# Fitting an antibody to an acidic face of an ArsR-type protein

How do you grip a surface where carboxylates crowd around a small oily patch? Acidic side chains give up their water reluctantly and need polar partners in return, while leucine and isoleucine favor nonpolar cover. An antibody Fv faces both demands at this site on a bacterial HTH ArsR-type domain-containing protein.

Target sequence: MTDEIKRGNAEGQFEKEQHLDEETLFVVSQTFKALSDPTRIRILNLLCTDEHSVNDIAEILDLSQSTVSHQLRFLKNLRLVKFRREGTTLYYSKDDDHIMNLLKQAIEHATHN

Starting Fv: VH: EVQLVESGGGLVKPGGSLKLSCAASGFTSDYYLISWVRQTPEKRLEWVATILGYTGKTYYPDSVKGRFTISRDNAKNSLYLQMSSLRSEDTAMYYCARADYSSRHSHIFEYWGQGTSVTVSS VL: EIVLTQSPALMAASPGEKVTITCSVSLSVDSSYLFWYQQKSETSPKPWIYGASNLASGVPVRFSGSGSGTSYSLTISSMEAEDAATYYCQQRNNGRFTFGGGTKLEIK

A model of the two together, with the target as the first chain:
């Protein structure tokens, strides 16, 4: 069968697919690994609407502050969260809307939407 | 519009029981806590129970632990304070109060009901 | 348990006077969990100052809050008649709460 159909002659419909180099594949893979953990899902969902301190996140989710700090460091290294400093307190928030939109879609799917 | 309305107060004999209700409406966030706070005849404010909105975890001061139970019914958007083994020092105006986990409001009790009066007397 | 001690318990001020109310905390607390409420007769408490120094919505700018650690204060730069009320400080830690004993502020 011909390569023309698979490649798509109109602006290369198959060649319009973005090439995923190794660095991009790694980041995408790690992003899904972050979303595979229930604790990280709850943290990200909480940060979707507002910033929160470690103490707030720990209290809201009934987690130790050390657990929350560890998870936030992991998420920050993946650029899923960011922080600002106010005095001695760090306030964490989402880094951008892409992962939050992905999380919203996953939640909607799980609730039968 | 957000609102908290307490009910169920009244006159009770020492050793008796009473269940207070707090009807909540207009709230949109799942990240909050609600507390029962009482005001004594001497005008002291005393915390008596907390429930966290997301986890349902509860907290009590030692003065009421084992005698008071906070609970909620999400279907009715209502919270309850079950009080038992009541004592004269439990006489107070009982408020339900809500704090949201928002950086702008920083966990202050922003919303209070009007209160419901409890009198424990022979 | 954390104890909050307010001083004075009762005071009066003439219109235009500067008023300072203090809240002493038995253990150092995070100022972001230190709050003030205003209560007038026959009403529930109103949020007044949050995070030790931030005015709640609708609070006149003549009010300010300050402090850290174990010592906090509420200040009215120029007393007005409507400021006559009882003021409570409050701290919060892990779903547990403690209130100060209150300061009743009267107009002379």
């Amino acid at each position: 069968m011909t390569d023309e159909i698979k490649r798509g002659n109109a602006e290369g419909q198959f060649e319009k697919e973005q090439h995923l180099d190794e660095e991009t594949l790694f980041v995408v893979s790690q992003t899904f690994k972050a979303l595979s953990d229930p604790t990280r899902i709850r943290i990200l969902n909480l940060l979707c609407t507002d910033e929160h301190s470690v103490n707030d996140i720990a209290e809201i989710l009934d987690l130790s502050q050390s657990t929350v700090s560890h998870q936030l460091r992991f998420l920050k290294n993946l650029r899923l969260v960011k922080f600002r400093r106010e005095g001695t307190t760090l306030y964490y928030s989402k880094d951008d809307d892409h992962i939050m939109n992905l999380l919203k879609q996953a939640i909607e799917h799980a609730t039968h939407n | 519009e957000v609102q908290l309305v307490e009910s169920g107060g009244g006159l009770v004999k020492p050793g008796g029981s009473l269940k207070l209700s707090c009807a909540a409406s207009g709230f949109t966030s799942d990240y909050y806590l609600i507390s029962w706070v009482r005001q004594t005849p001497e005008k002291r404010l005393e915390w008596v129970a907390t429930i966290l909105g997301y986890t349902g975890k509860t907290y009590y001061p030692d003065s009421v632990k084992g005698r008071f139970t906070i609970s909620r019914d999400n279907a009715k958007n209502s919270l309850y304070l079950q009080m038992s083994s009541l004592r004269s020092e439990d006489t107070a105006m009982y408020y339900c109060a809500r704090a949201d986990y928002s950086s702008r409001h920083s966990h202050i009790f922003e919303y209070w009901g009007q209160g419901t009066s409890v009198t424990v007397s022979s | 348990e954390i104890v909050l001690t307010q001083s004075p318990a009762l005071m009066a001020a003439s219109p235009g006077e500067k008023v300072t109310i203090t809240c002493s905390v038995s253990l150092s607390v995070d100022s972001s969990y230190l709050f003030w409420y205003q209560q007038k007769s026959e009403t529930s408490p109103k949020p007044w100052i949050y995070g030790a120094s931030n005015l709640a919505s609708g609070v006149p700018v003549r009010f300010s809050g300050s402090g850290s650690g174990t010592s906090y204060s509420l200040t009215i730069s120029s007393m007005e008649a409507e400021d006559a009320a009882t003021y409570y400080c409050q701290q919060r830690n892990n779903g547990r709460f403690t209130f100060g004993g209150g300061t009743k502020l009267e107009i002379k």

Numbering runs sequentially along each chain, without an antibody numbering scheme. All structures and changes in binding come from computer prediction, with nothing measured at the bench. Each design is compared with the best so far, called the working design.

## Light-chain D30Y + G95A

Light-chain D30 has no lasting target contact, while the backbone of light-chain G95 hydrogen-bonds to target E59. What happens when both grow?

The modelled interface deteriorates sharply. The antibody cannot be placed with confidence, and the effects of the two mutations cannot be separated.

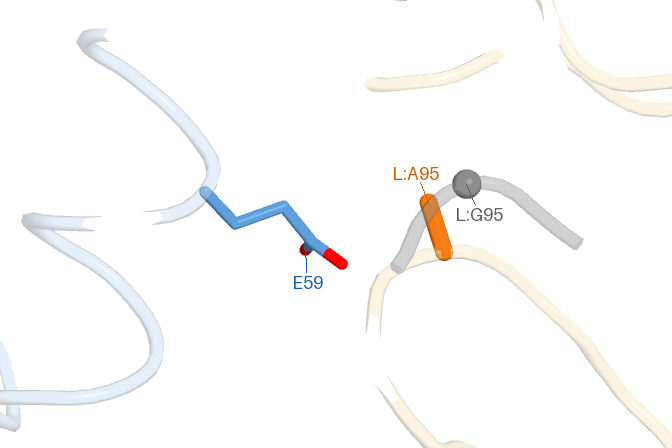
Light-chain G95A beside target E59, with the old side chain gray, the new one orange and target residues blue. In every panel, a dashed line is a polar contact in that particular model; the text counts only contacts that most of the models share.

## Light-chain R92S

Light-chain R92, in CDR-L3, forms a salt bridge with target E59. Can serine stand in?

The modelled interface deteriorates severely, leaving no reliable pose. Serine has neither arginine's reach nor its charge, so E59 probably loses an important partner.

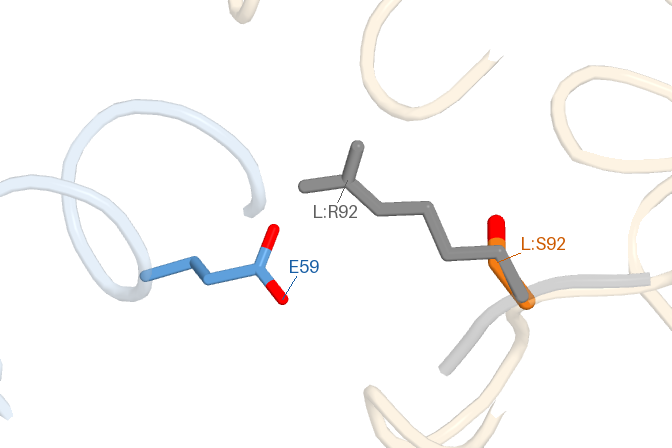
Light-chain R92S near target E59, with the variant overlaid on the earlier pose.

## Heavy-chain S106R

Heavy-chain S106, in CDR-H3, makes no steady contact. What does a long, positive side chain do here?

The modelled interface is essentially unchanged, and the mutation is set aside. Arginine forms salt bridges with target E51 and E86, and both hydrogen-bonds to and rests against target Y91. It also approaches target R84, whose like charge may offset those gains.

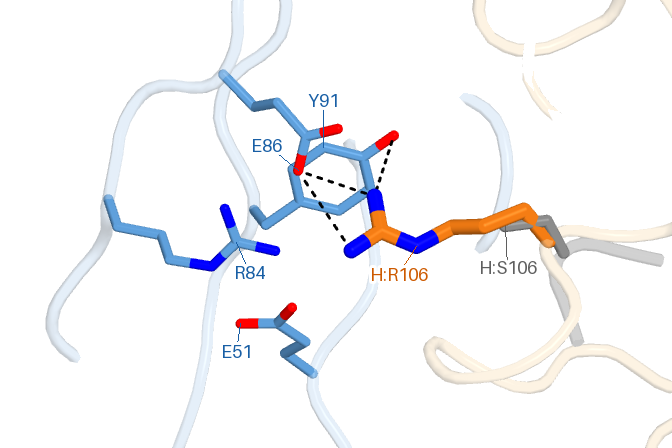
Heavy-chain S106R with target E51, R84, E86 and Y91.

## Heavy-chain S29Y

Heavy-chain S29, in CDR-H1, has no regular partner on the target. Does tyrosine make a difference?

The modelled interface holds level, so serine stays. Tyrosine hydrogen-bonds to target D50, but that bond may be worth little more than the bonds to water it replaces.

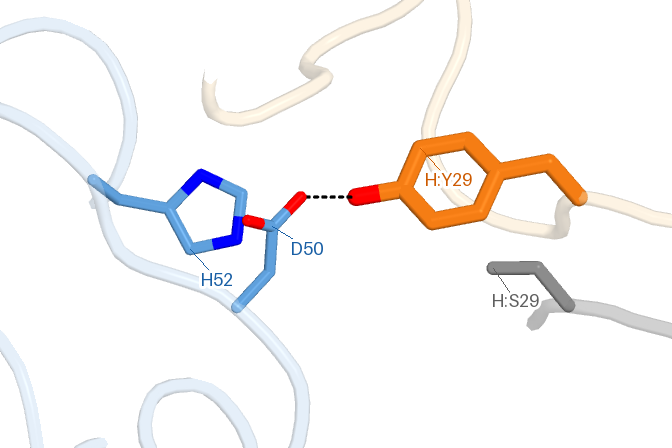
Heavy-chain S29Y near target D50 and H52.

## Heavy-chain Y54W + S102R

Heavy-chain Y54, in CDR-H2, lies against target L61, and heavy-chain S102 grazes target D50 and H52. How do larger residues fare?

The modelled interface deteriorates badly, with no trustworthy placement. Crowding at either position is a plausible cause.

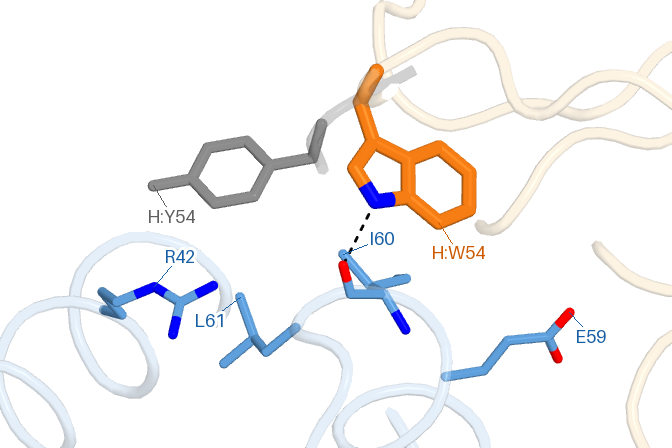
Heavy-chain Y54W among target R42, E59, I60 and L61.

## Light-chain D30V + S32I

In CDR-L1, light-chain D30 lacks a steady contact and light-chain S32 only brushes target Y91. What if both become hydrophobic?

The modelled interface deteriorates, and the pose becomes uncertain. Such sparse original contacts do not explain the loss.

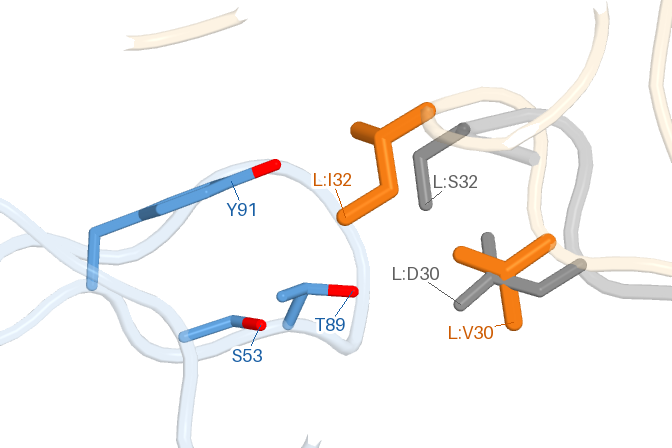
Light-chain S32I and D30V with target S53, T89 and Y91.

## Heavy-chain Y54F + light-chain Y33L

Heavy-chain Y54 contacts target L61, while light-chain Y33 hydrogen-bonds to target D56. Can phenylalanine and leucine do their jobs?

The modelled interface deteriorates steeply, and no dependable pose emerges. Leucine cannot supply a side-chain hydrogen bond to D56, which may matter, although the heavy-chain mutation could contribute too.

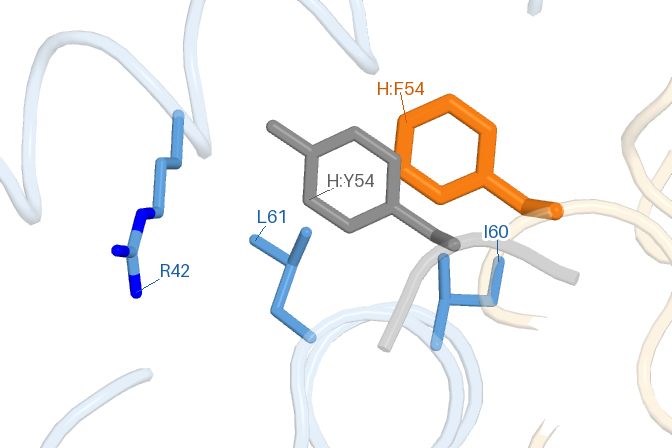
Heavy-chain Y54F beside target R42, I60 and L61.

## Heavy-chain H107S

Heavy-chain H107, in CDR-H3, presses against target D56 and hydrogen-bonds to it. What follows from shrinking it to serine?

The modelled interface improves, and this becomes the working design. Serine makes no lasting contact itself, but light-chain R92 gains a salt bridge with D56. Removing the histidine ring may give the aspartate access to a better, positively charged partner.

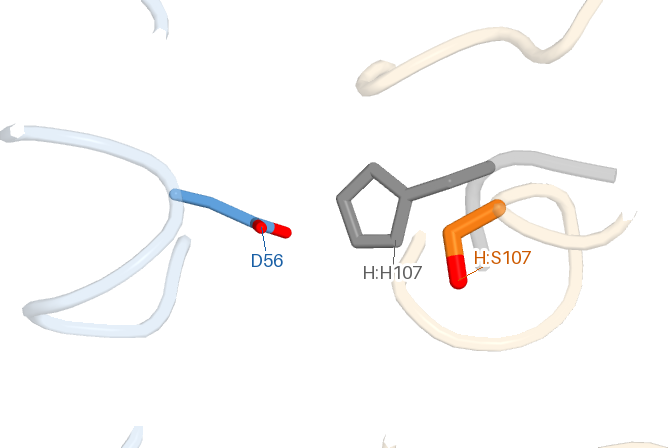
Heavy-chain H107S beside target D56.

## Heavy-chain S102N + R104H

Heavy-chain S102 skims target D50 and H52. In the working design, heavy-chain R104 pairs with target E86 and lies against target Y91, near target R84. How do asparagine and histidine compare?

The modelled interface deteriorates. Asparagine only grazes D50, and histidine has no steady contact. Heavy-chain S103 gains packing with target E51 and heavy-chain S106 a hydrogen bond to Y91, but these perhaps cannot repay the lost salt bridge.

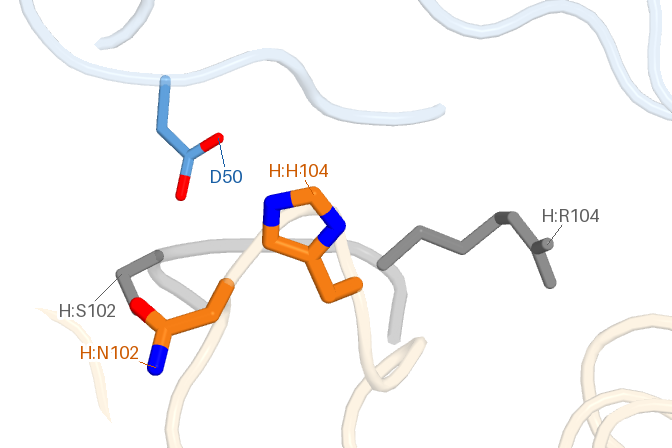
Heavy-chain R104H and S102N with target D50, the old binder overlaid on the new pose.

## Heavy-chain L33R + S102T

Heavy-chain L33 makes glancing contact with target E59, as heavy-chain S102 does with target D50 and H52. Do arginine and threonine suit these spots?

A large deterioration in the modelled interface follows, with no settled pose. A nearby acid does not guarantee room for arginine, though either mutation could be responsible.

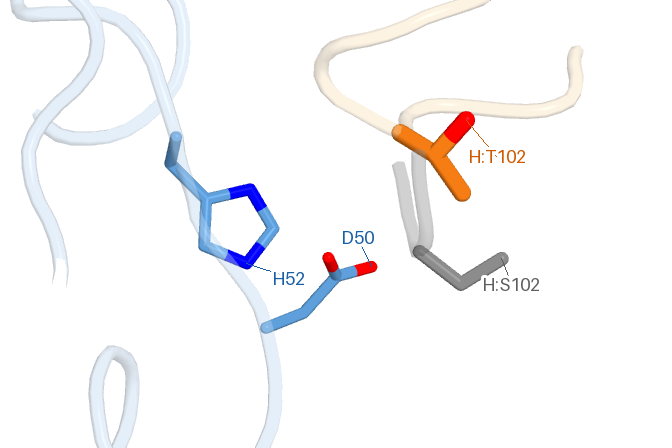
Heavy-chain S102T near target D50 and H52, with the variant overlaid on the earlier pose.

## Light-chain G95Q

Light-chain G95 meets target E59 through a backbone hydrogen bond. What does a polar side chain change?

The modelled interface deteriorates. Glutamine hydrogen-bonds to E59 and lies against it, while heavy-chain S103 gains contacts with target E51 and Y91. Heavy-chain L52 loses its packing with E59, and heavy-chain Y101 its backbone bond to target H52. This mixed exchange offers no clear explanation.

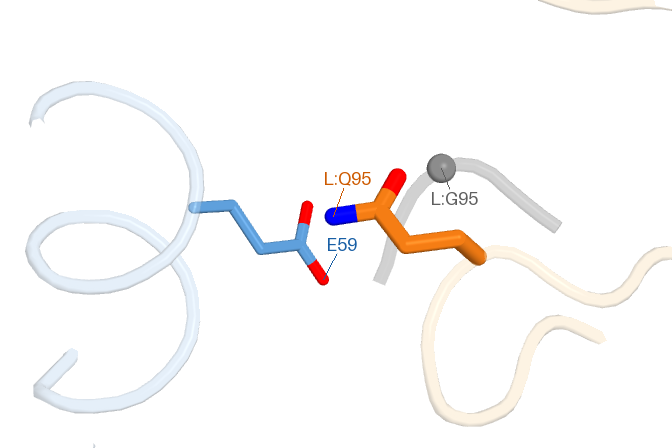
Light-chain G95Q beside target E59.

## Heavy-chain Y31L + light-chain Y33F

Heavy-chain Y31 covers target L46 and I60. Light-chain Y33 now hydrogen-bonds to target S53 and D56 and rests against target N55 and D56. Will purely nonpolar replacements serve?

The modelled interface deteriorates drastically, and the pose is unresolved. Losing the broad heavy-chain ring, the light-chain hydroxyl or both could account for it.

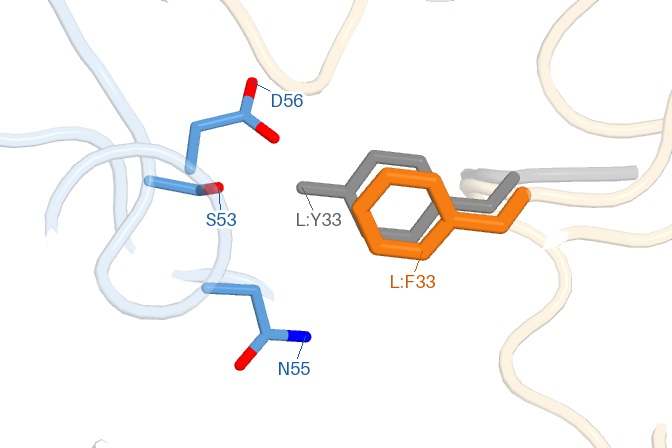
Light-chain Y33F with target S53, N55 and D56, the variant overlaid on the earlier pose.

## Heavy-chain Y31D

What if heavy-chain Y31, the CDR-H1 ring against target L46 and I60, becomes aspartate?

The modelled interface deteriorates greatly, with no convincing placement. Aspartate probably covers the oily patch poorly, and it brings negative charge to an already acidic surface.

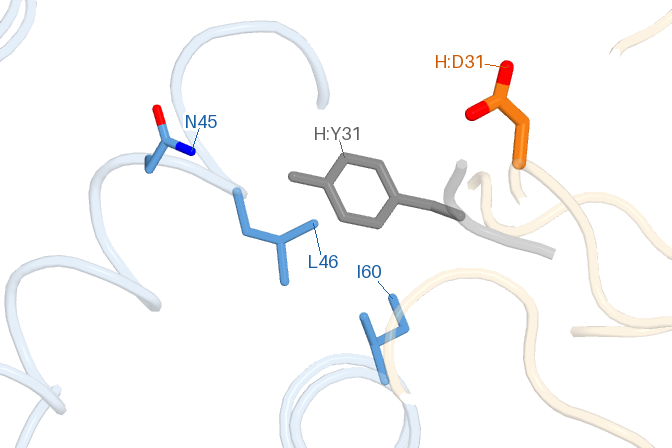
Heavy-chain Y31D with target N45, L46 and I60, the variant overlaid on the earlier pose.

## Heavy-chain Y54G + Y101D

Heavy-chain Y54 leans on target I60 and L61. Heavy-chain Y101 spans target D56, E59 and I60, hydrogen-bonding to E59 and, through a backbone bond, to target H52. Can smaller residues replace them?

The modelled interface deteriorates heavily and yields no reliable pose. Lost aromatic packing and repulsion from the target's acids are both likely, but their shares are unknown.

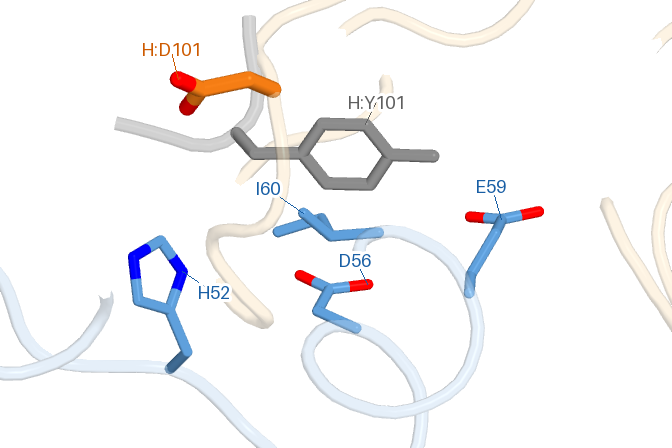
Heavy-chain Y101D with target H52, D56, E59 and I60, the variant overlaid on the earlier pose.

## Heavy-chain S106R + light-chain G95L

Heavy-chain S106 has no steady contact, and light-chain G95 has its backbone bond to target E59. How do arginine and leucine fare together?

The modelled interface improves, and both mutations join H107S in the working design. Arginine again engages target E51, E86 and Y91 near R84, while leucine nestles against E59. Heavy-chain S103 gains a hydrogen bond to target D50 and packing with E51, and light-chain Y33 gains a bond to target N55.

The heavy-chain L52 and Y101 contacts lost with G95Q disappear here too, so they seem dispensable. Added charge pairing and packing may explain the gain, but neither mutation can take sole credit: S106R alone was neutral before H107S, and G95L is untested alone.

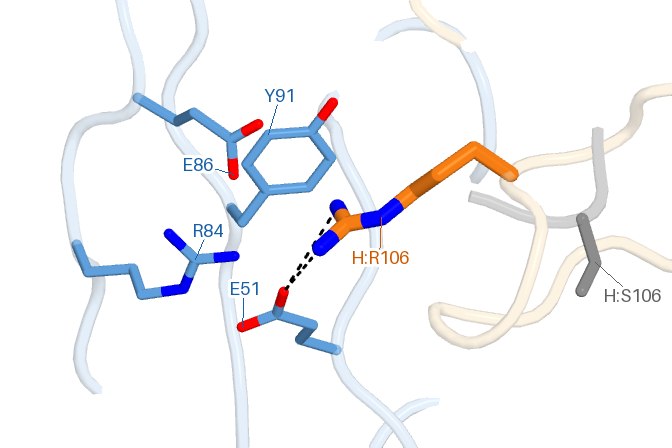
Heavy-chain S106R among target E51, R84, E86 and Y91.

## Heavy-chain S29Y

Heavy-chain S29 still has no lasting target contact. What does tyrosine do in the present working design?

This time the modelled interface deteriorates sharply, leaving the pose in doubt. The contacts do not say why, but the earlier neutral result suggests that the effect depends on the surrounding sequence.

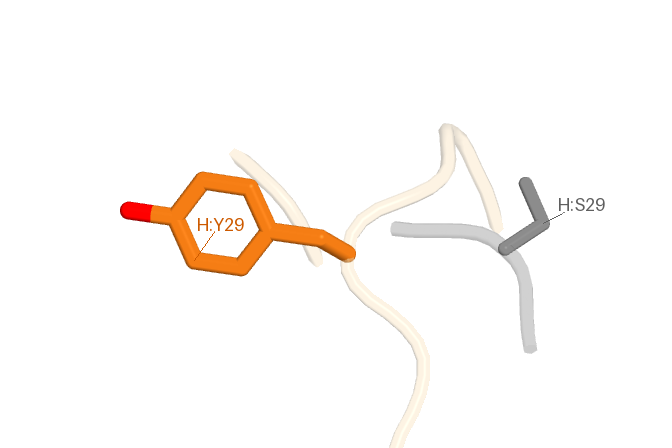
Heavy-chain S29Y overlaid on the earlier pose, with no target residue close enough to draw.

## Heavy-chain G53S

Heavy-chain G53, in CDR-H2, makes no steady contact. Does a small side chain matter here?

The modelled interface deteriorates. Serine finds no partner, while heavy-chain T55 loses its packing with target L61. The salt bridges from heavy-chain R106 to target E51 and light-chain R92 to target D56 also vanish. Glycine may permit a loop shape that positions the wider interface.

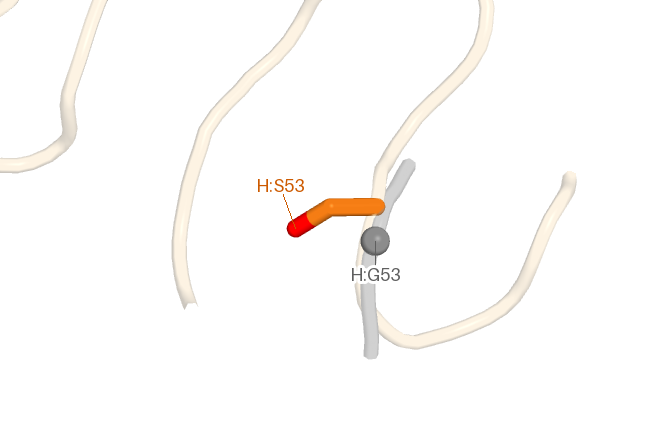
Heavy-chain G53S, with no target residue close enough to draw.

## Heavy-chain S106R + H107S + light-chain G95L

The best design carries these three mutations. Its modelled interface is greatly improved over the start, though the prediction is only moderately confident.

Final Fv: VH: EVQLVESGGGLVKPGGSLKLSCAASGFTSDYYLISWVRQTPEKRLEWVATILGYTGKTYYPDSVKGRFTISRDNAKNSLYLQMSSLRSEDTAMYYCARADYSSRHRSIFEYWGQGTSVTVSS VL: EIVLTQSPALMAASPGEKVTITCSVSLSVDSSYLFWYQQKSETSPKPWIYGASNLASGVPVRFSGSGSGTSYSLTISSMEAEDAATYYCQQRNNLRFTFGGGTKLEIK

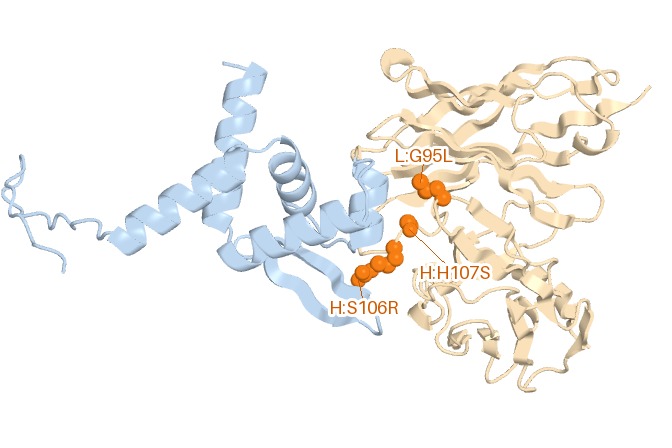
The final complex, with the target pale blue, the binder pale orange and mutated side chains as orange spheres.

## What this target wants

The predictions favor broad nonpolar cover for target L46, I60 and L61, supplied by tyrosines at heavy-chain 31, 54 and 101, with help from heavy-chain T55.

Around that patch, they favor well-placed positive charges and hydrogen-bond donors. Light-chain R92 serves target D56 and E59, heavy-chain K57 meets target D62, and heavy-chain R106 reaches target E51 and E86. Hydroxyls at light-chain 33 and heavy-chain 103 suit target N55/D56 and D50, respectively. A small serine is preferred at heavy-chain 107 and glycine at heavy-chain 53, while leucine fits light-chain 95 alongside heavy-chain R106.

The models argue against swapping the contacting tyrosines for acids, shortening light-chain R92, or assuming that a position without contacts is free to change. Enlarging heavy-chain S102 also looks risky, although it was only ever changed with another mutation.